# Designing a minibinder against a HIT family protein

The target is a histidine triad (HIT) family protein from Bacillales. Its binding site is formed mostly by loops, along with a short helix and neighbouring strands, and offers both hydrophobic and polar side chains.

Target sequence: MTSCVFCKIVEGSLPSEKIYEDEHVVAFMNIMPVTKGHVLLIPKNHRENIYDMTEEEASNLFAVAPKIANILKEEFNPAGMNLLQNNGSHADQSVFHFHLHFIPRFDETDGYSSNWNPKVEEFTQDRIKEIAVQIRNRFGQE

Starting minibinder, 75 residues: SEEAKEEARDFLREFIEQYRDQLSEGEIERMQEIIDSNPENLPDQVDLAIAMKAEQMGHMRRFYERYRRWRERLQ

Here is the predicted structure of the unmutated complex.
Amino acid sequence: MTSCVFCKIVEGSLPSEKIYEDEHVVAFMNIMPVTKGHVLLIPKNHRENIYDMTEEEASNLFAVAPKIANILKEEFNPAGMNLLQNNGSHADQSVFHFHLHFIPRFDETDGYSSNWNPKVEEFTQDRIKEIAVQIRNRFGQE
Amino acid sequence: SEEAKEEARDFLREFIEQYRDQLSEGEIERMQEIIDSNPENLPDQVDLAIAMKAEQMGHMRRFYERYRRWRERLQ
């Protein structure tokens, strides 16, 4: 139960460089930063990832996210910023406590990059329309 | 325990050895500082270091899962 290192950061039993904290969330510096200002924002309650977050917790967390992003923008004047949140091992989640990365971007020497390979031949316009219908129908089943 | 701390150090030593070509000099130095230290929560510091690196390089995740399994057995 208490073996989660992010829970220990929340509790204060594992040291961290916290930069923001309120009743619901804490933000702290990544100890293996990929760029200057690489921050993690987490809920204080242990939720594994997006599938476990309540609507209220997600709202509280994302109410803070723009504040952190703007502070990083003003302080470091990055050329851009990636916000990254991974859900599941296959999507590179390693700590199963929801965390939102803030990754300020500066230039080609950044320790972060993304590589997307579109599959437009597999996902034709007609196929995309079919998939959209499937998703919309799920919302109608509420 | 001092035994658990030494086992955690061994895991981090093994991590460095297995992935040396994919770790920067600074990353190795920081991990070595953890190995050379003796805080009560050393296994937690090893945990965080491996976890954060594994999130950056997904193929390291199986190593981290092995470390987590070992920690669960300490219960």

All structures and binding outcomes here are computed, not measured. Each variant is built on the running best, initially the starting design, and compared with it.

## 1. Variant Y64L

Binder Tyr64, in helix 4, rests against target Ser94. Following Y64L, the target is predicted to be bound about as well as by the running best.

Leucine only grazes Ser94, and binder Arg68 trades its hydrogen bonds to target Ser3 for one to the Ser94 backbone. The aromatic ring appears dispensable, but the replacement is not kept.

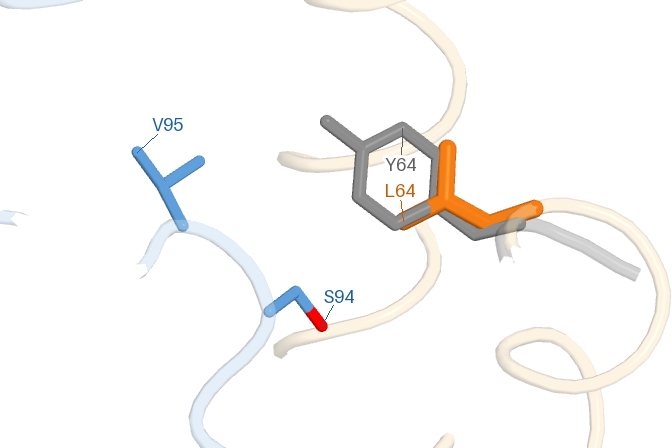
Y64L beside target Ser94 and Val95, with the old side chain gray, the new one orange and target residues blue. Here and below, any dashes link polar atoms that lie close in one sampled model; the text goes by what most predictions agree on, which may be fewer bonds.

## 2. Variant E55A

Binder Glu55, in helix 3, hydrogen-bonds to target Asn86, His99 and His101, and through its backbone to Ser94. If E55A is engineered into this binder, the target is expected to find it a far looser partner.

No reliable binding arrangement emerges. Alanine has no carboxylate to offer the histidines, which suggests that this polar network anchors the binder. Glu55 stays.

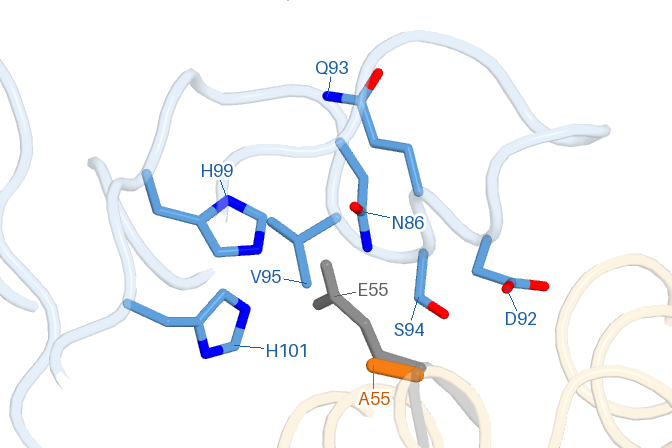
E55A with target Asn86, Ser94, His99 and His101.

## 3. Variant E55R, R68M

Binder Glu55 engages the target histidines, while Arg68, in helix 4, hydrogen-bonds to target Ser3. Status of E55R with R68M: predicted affinity greatly diminished versus the running best.

The model cannot place this binder with confidence. Arginine brings extra length and the opposite charge to a site that seems to want a carboxylate, though R68M may also contribute. Neither is kept.

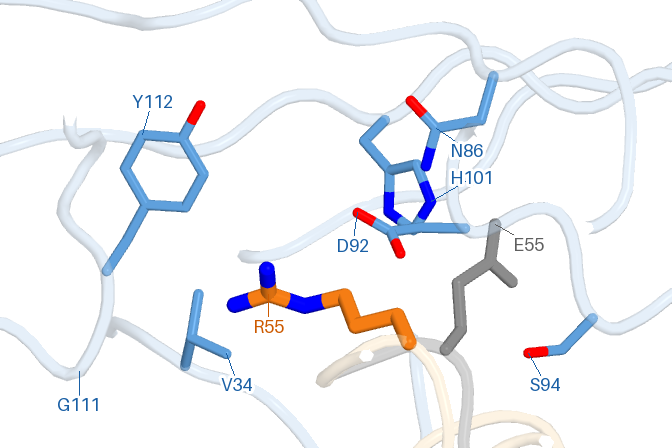
E55R with target Asn86, Asp92, Ser94 and His101.

## 4. Variant D47E

Binder Asp47, in helix 3, lies against target Val5. The models suggest that the D47E variant binds the target more strongly than the running best.

Glu47 keeps that contact, and hydrogen bonding to target Ser94 shifts from the backbone of binder Glu55 to its side chain and the backbone of binder Ala51. Glutamate's extra methylene and greater helix propensity may seat helix 3 better. D47E is carried forward.

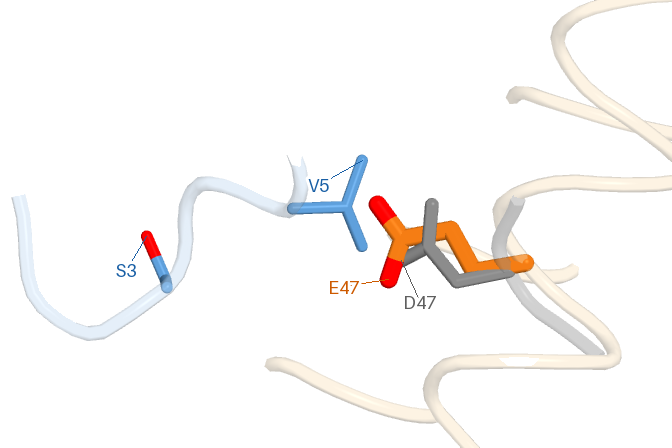
D47E with target Ser3 and Val5.

## 5. Variant E27D, R62E

Binder Glu27, in helix 2, brushes target Met32, while Arg62, in helix 4, makes no lasting target contact. Following E27D and R62E, the target is predicted to be bound far better than by the running best.

Asp27 and binder Ala49 and Lys53 now close around Met32, although binder Arg30 loses its hydrogen bond to the target Ile31 backbone. Glu62 stays clear of the target. Better enclosure of the methionine is a plausible cause, but neither replacement can be credited alone. Both are carried forward.

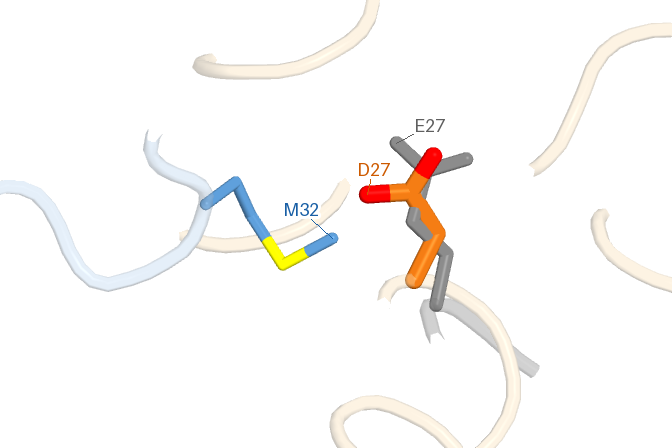
E27D with target Met32.

## 6. Variant D27E, A51E

Binder Asp27 touches target Met32, and the backbone of Ala51, in helix 3, hydrogen-bonds to target Ser94. If D27E and A51E are engineered into this binder, the target is expected to find it a far looser partner.

No dependable complex is modelled. Earlier designs docked with Glu27, so suspicion falls on a larger, charged residue crowding position 51, although the reversal at 27 may also cost something. Both are dropped.

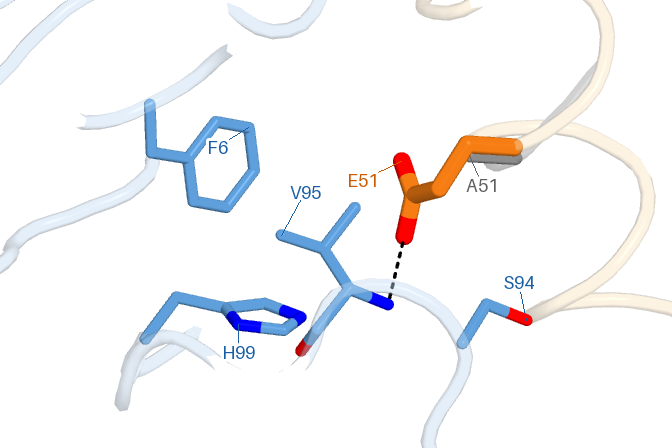
A51E with target Phe6, Ser94, Val95 and His99.

## 7. Variant N41T, Y64L

Binder Asn41, in the loop before helix 3, hydrogen-bonds to the target Ser13 backbone and touches Leu14. Binder Tyr64 meets target Ser94. Status of N41T with Y64L: predicted affinity improved over the running best.

Thr41 gives up the hydrogen bond and nestles against target Leu14 and Pro15, a nonpolar patch that may suit its methyl group. Leu64 contacts Ser94. Binder Arg30 regains its bond to target Ile31, Glu55 settles against target Gln93 and Ser94, and Ala51 loses its bond to Ser94. Y64L alone was neutral, which points toward N41T, but that test used an earlier design. Both are carried forward.

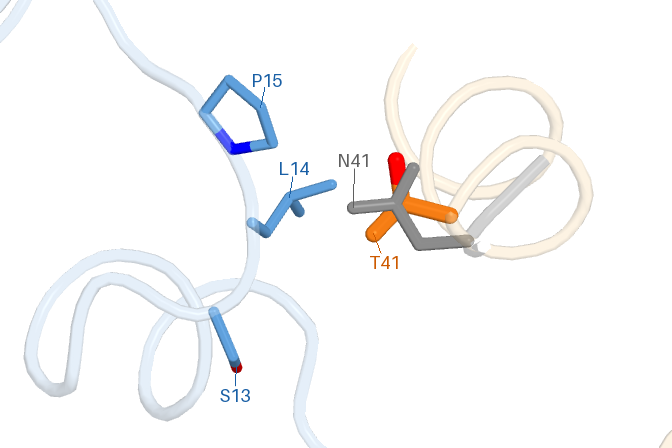
N41T with target Ser13, Leu14 and Pro15.

## 8. Variant N38D

Binder Asn38, in a loop, has no persistent target contact. It seems from the models that the N38D variant binds about as strongly as the running best.

Asp38 also stays away from the target. The bond from binder Arg30 to target Ile31 disappears, apparently at little cost. N38D is not kept.

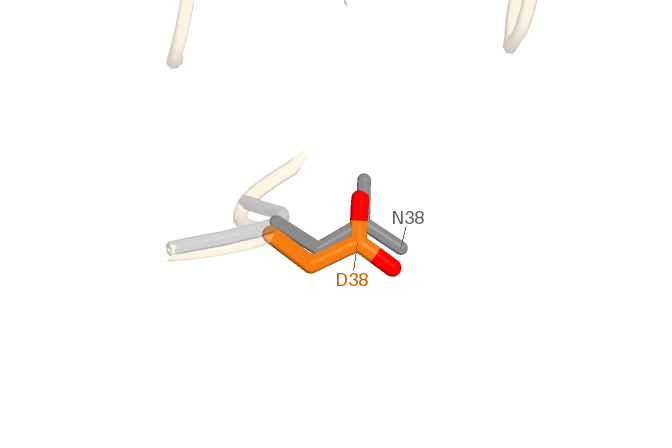
N38D, with no target residue close enough to draw.

## 9. Variant Q32R, G58P

Binder Gln32, in helix 2, makes no steady target contact, and Gly58, in helix 4, skims target Asp92. Following Q32R and G58P, the target is predicted to be bound as well as by the running best.

Arg32 remains uninvolved and Pro58 leans on Asp92. Binder Arg61 loses its salt bridge to Asp92, and Arg30 its bond to target Ile31. The gain and losses may be small or may cancel. Neither replacement is kept.

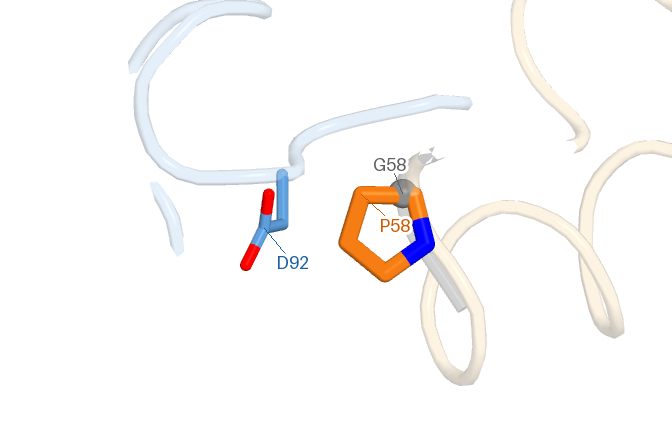
G58P with target Asp92.

## 10. Variant Q45M, A49S

In binder helix 3, Gln45 lightly touches target Leu14, Pro15 and Ile31, and Ala49 sits against target Met32. If Q45M and A49S are engineered into this binder, the target is expected to find it an essentially unchanged partner.

Met45 rests on Leu14, while serine, still small, preserves the Met32 contact. The added hydrophobic contact brings no evident net benefit, and the pair is set aside.

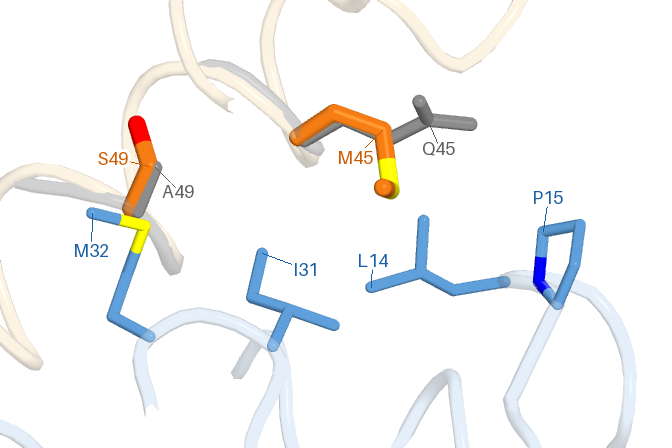
Q45M and A49S with target Leu14, Pro15, Ile31 and Met32.

## 11. Variant I34F, D44P

Binder Ile34, in helix 2, grazes target Ile31. Binder Asp44, in helix 3, contacts target Val5 and Leu14 and forms a salt bridge with Lys8. Status of I34F with D44P: predicted affinity greatly diminished versus the running best.

The modelling finds no convincing placement. Proline removes the salt bridge and may distort the helix, while phenylalanine may crowd the binder's fold. Either could be responsible, and both are dropped.

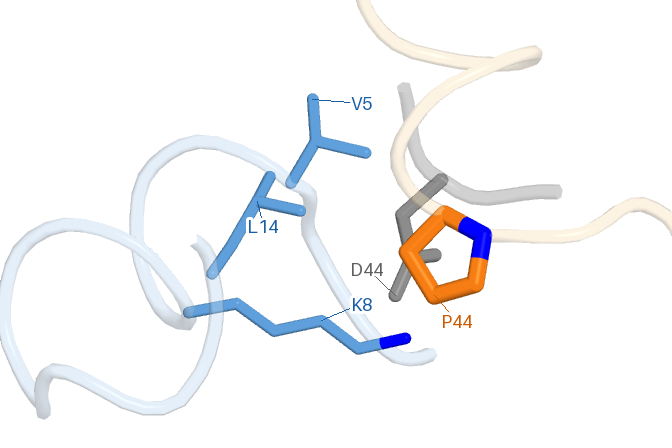
D44P with target Val5, Lys8 and Leu14.

## 12. Variant D27F, A49V

Binder Asp27 and Ala49 both flank target Met32. The D27F, A49V variant is predicted to bind far less strongly than the running best.

Both new residues touch Met32, and Val49 also reaches target Ile31. However, binder Arg30 and Met31 lose Met32, and binder Met52 shifts from target Asn30 to Val95. The added bulk probably disturbs the pocket around the methionine, though the two effects cannot be separated. Neither is kept.

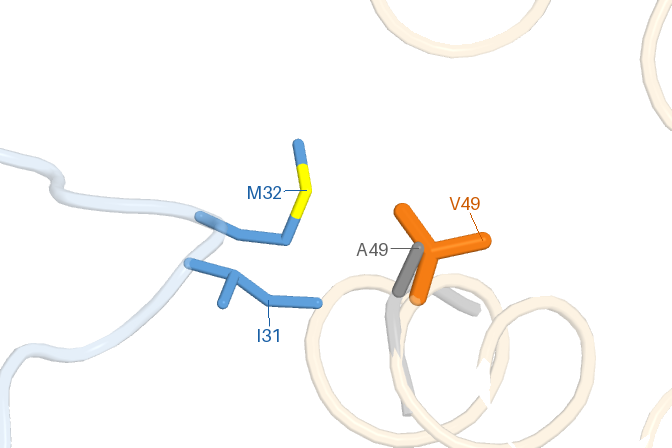
A49V with target Ile31 and Met32.

## 13. Variant Q32R

Binder Gln32, which lacks a stable target contact, is now replaced alone. Following Q32R, the target is predicted to be bound as well as by the running best.

Arginine gains no contact either, consistent with a position outside the interface. Gln32 stays.

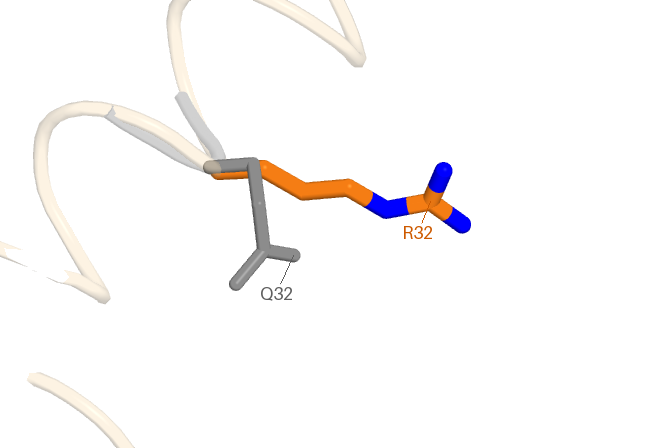
Q32R, with no target residue near enough to show.

## 14. Variant R30Q, Q56D

Binder Arg30, in helix 2, hydrogen-bonds to the target Ile31 backbone and touches Met32. Binder Gln56, in helix 3, bonds to the target Met32 backbone and touches Val34. If R30Q and Q56D are engineered into this binder, the target is expected to find it a far looser partner.

Gln30 still meets Met32, but both hydrogen bonds vanish and Asp56 only skims target Val34 and Gly111. Other variants lose the Arg30 bond harmlessly, so the shorter Asp56, which cannot donate a side-chain hydrogen bond, is the likelier but unproven cause. Both are dropped.

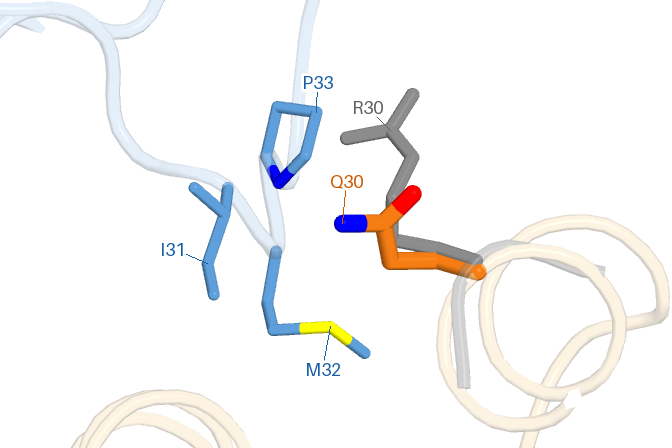
R30Q with target Ile31, Met32 and Pro33.

## 15. Variant M31R

Binder Met31, in helix 2, lies against target Met32. Status of M31R: predicted affinity greatly diminished versus the running best.

Arg31 still touches Met32, but binder Asp27 and Ala49 no longer do, and binder Met52 loses target Asn30. A long, charged side chain probably disrupts the nonpolar lining around the target methionine. Met31 stays.

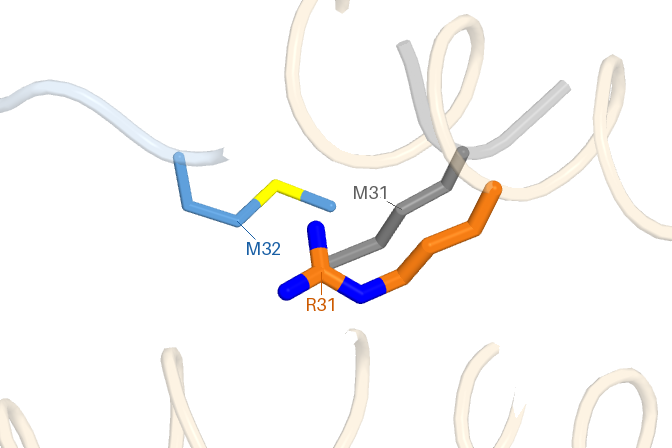
M31R with target Met32.

## 16. Variant G58P

Binder Gly58, in faint contact with target Asp92, is now replaced alone. It seems from the models that the G58P variant binds about as strongly as the running best.

Pro58 presses against Asp92, and binder Arg30 again loses its bond to target Ile31. Proline is often tolerated near the start of a helix, which may apply here. G58P is not kept.

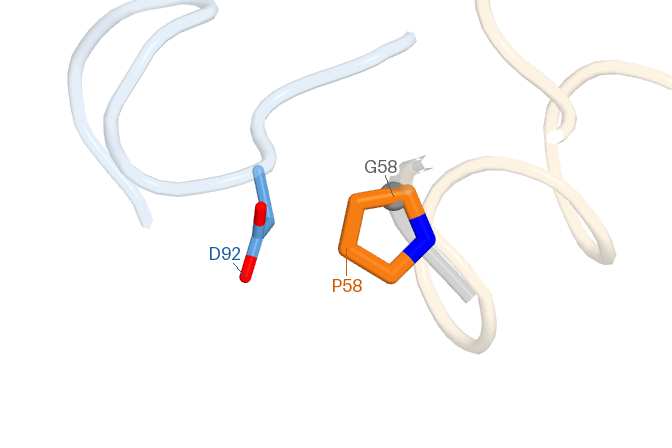
G58P beside target Asp92.

## 17. Variant M52I, R61E

Binder Met52, in helix 3, contacts target Phe6, Asn30 and Met32. Binder Arg61, in helix 4, hydrogen-bonds to the target Ser89 backbone and pairs with Asp92. Following M52I and R61E, the target is predicted to be bound far worse than by the running best.

Ile52 touches target Ile31 and Met32 but misses Phe6 and Asn30. Glu61 loses Ser89 and puts a negative charge near Asp92, while binder Glu55 rearranges its contacts. Shorter reach and charge repulsion may both contribute. Neither replacement is kept.

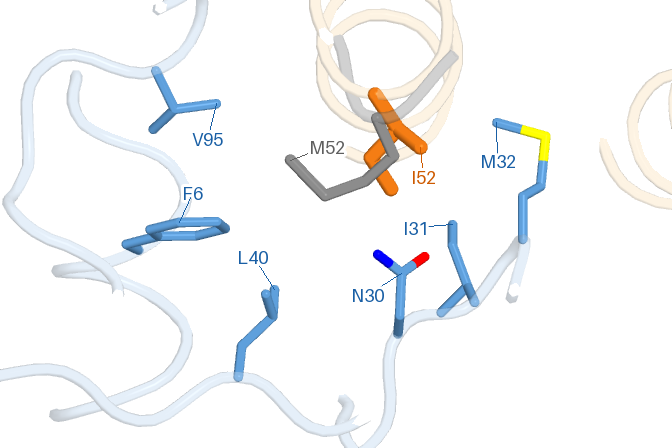
M52I with target Phe6, Asn30, Ile31 and Met32.

## 18. Variant L48E, Q56T

Binder Leu48, in helix 3, sits against target Phe6 and Ile31. Binder Gln56 bonds to the target Met32 backbone and touches Val34. If L48E and Q56T are engineered into this binder, the target is expected to find it a looser partner.

Glu48 keeps Ile31 but loses Phe6, and Thr56 forfeits the hydrogen bond and only brushes Val34. Binder Lys53 also loses target Met32. A charge on a hydrophobic patch and too short a residue at 56 are both plausible causes. Both are dropped.

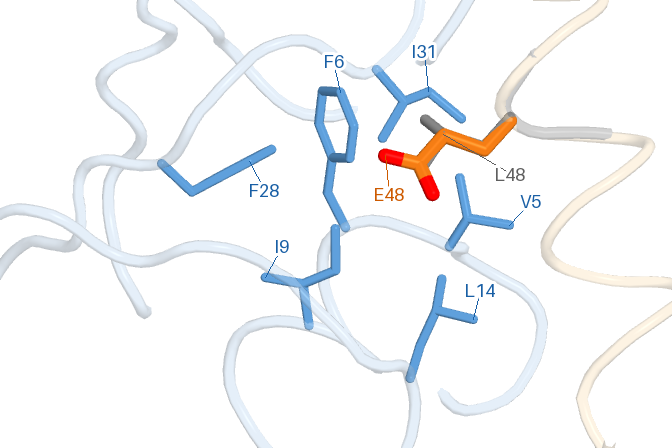
L48E with target Val5, Phe6, Ile9, Leu14 and Ile31.

## 19. Variant M31R, E55S

Binder Met31 touches target Met32. Binder Glu55 hydrogen-bonds to target His99 and His101 and the backbones of Ser94 and Val95. Status of M31R with E55S: predicted affinity greatly diminished versus the running best.

No trustworthy complex results. M31R is already damaging alone, and serine probably cannot span the glutamate's network, though its share of the loss is unknown. Neither is kept.

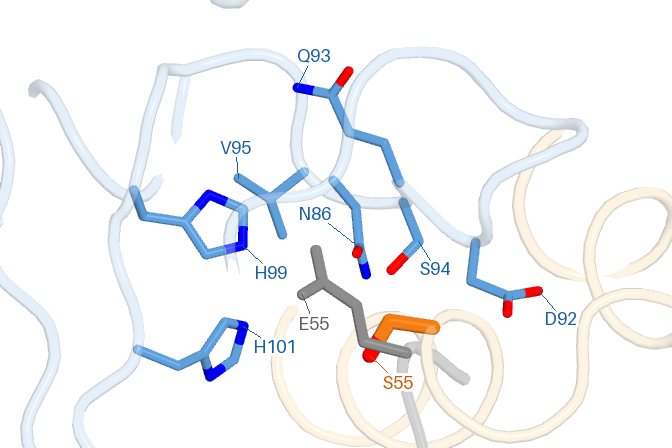
E55S with target Ser94, Val95, His99 and His101.

## The best design

The best design overall is variant 7, which carries E27D, N41T, D47E, R62E and Y64L. It is predicted to bind far better than the starting design, with a confidently modelled interface.

Final sequence: SEEAKEEARDFLREFIEQYRDQLSEGDIERMQEIIDSNPETLPDQVELAIAMKAEQMGHMREFLERYRRWRERLQ

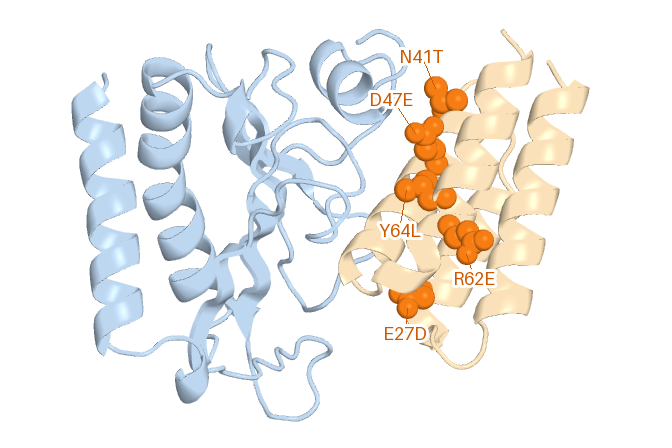
The final complex, with the target pale blue, the binder pale orange and the side chains that differ from the start as orange spheres.

## What this target wants from a binder

The predictions favor glutamate at binder position 55, reaching target His99, His101 and the Ser94–Val95 backbone. Every variant that replaces it fares far worse.

They also favor a close fit around target Met32, with aspartate at binder position 27, methionine at 31 and 52 and a small residue at 49, supported by Arg30 and Lys53. Binder Leu48 and Met52 supply nonpolar cover for target Phe6, while Glu47 meets target Val5 and Thr41 meets target Leu14 and Pro15. Around these, the favored polar partners are binder Asp44 for target Lys8, Gln56 for the target Met32 backbone, and Arg61 for target Ser89 and Asp92. Most of these preferences come from paired replacements and are less certain individually.

Binder positions 32, 38, 58 and 64 tolerate the replacements tried. The predictions argue against arginine at 31 and, more tentatively, against bulk at 27 and 49, glutamate at 48, 51 or 61, proline at 44, isoleucine at 52 and a shorter side chain at 56.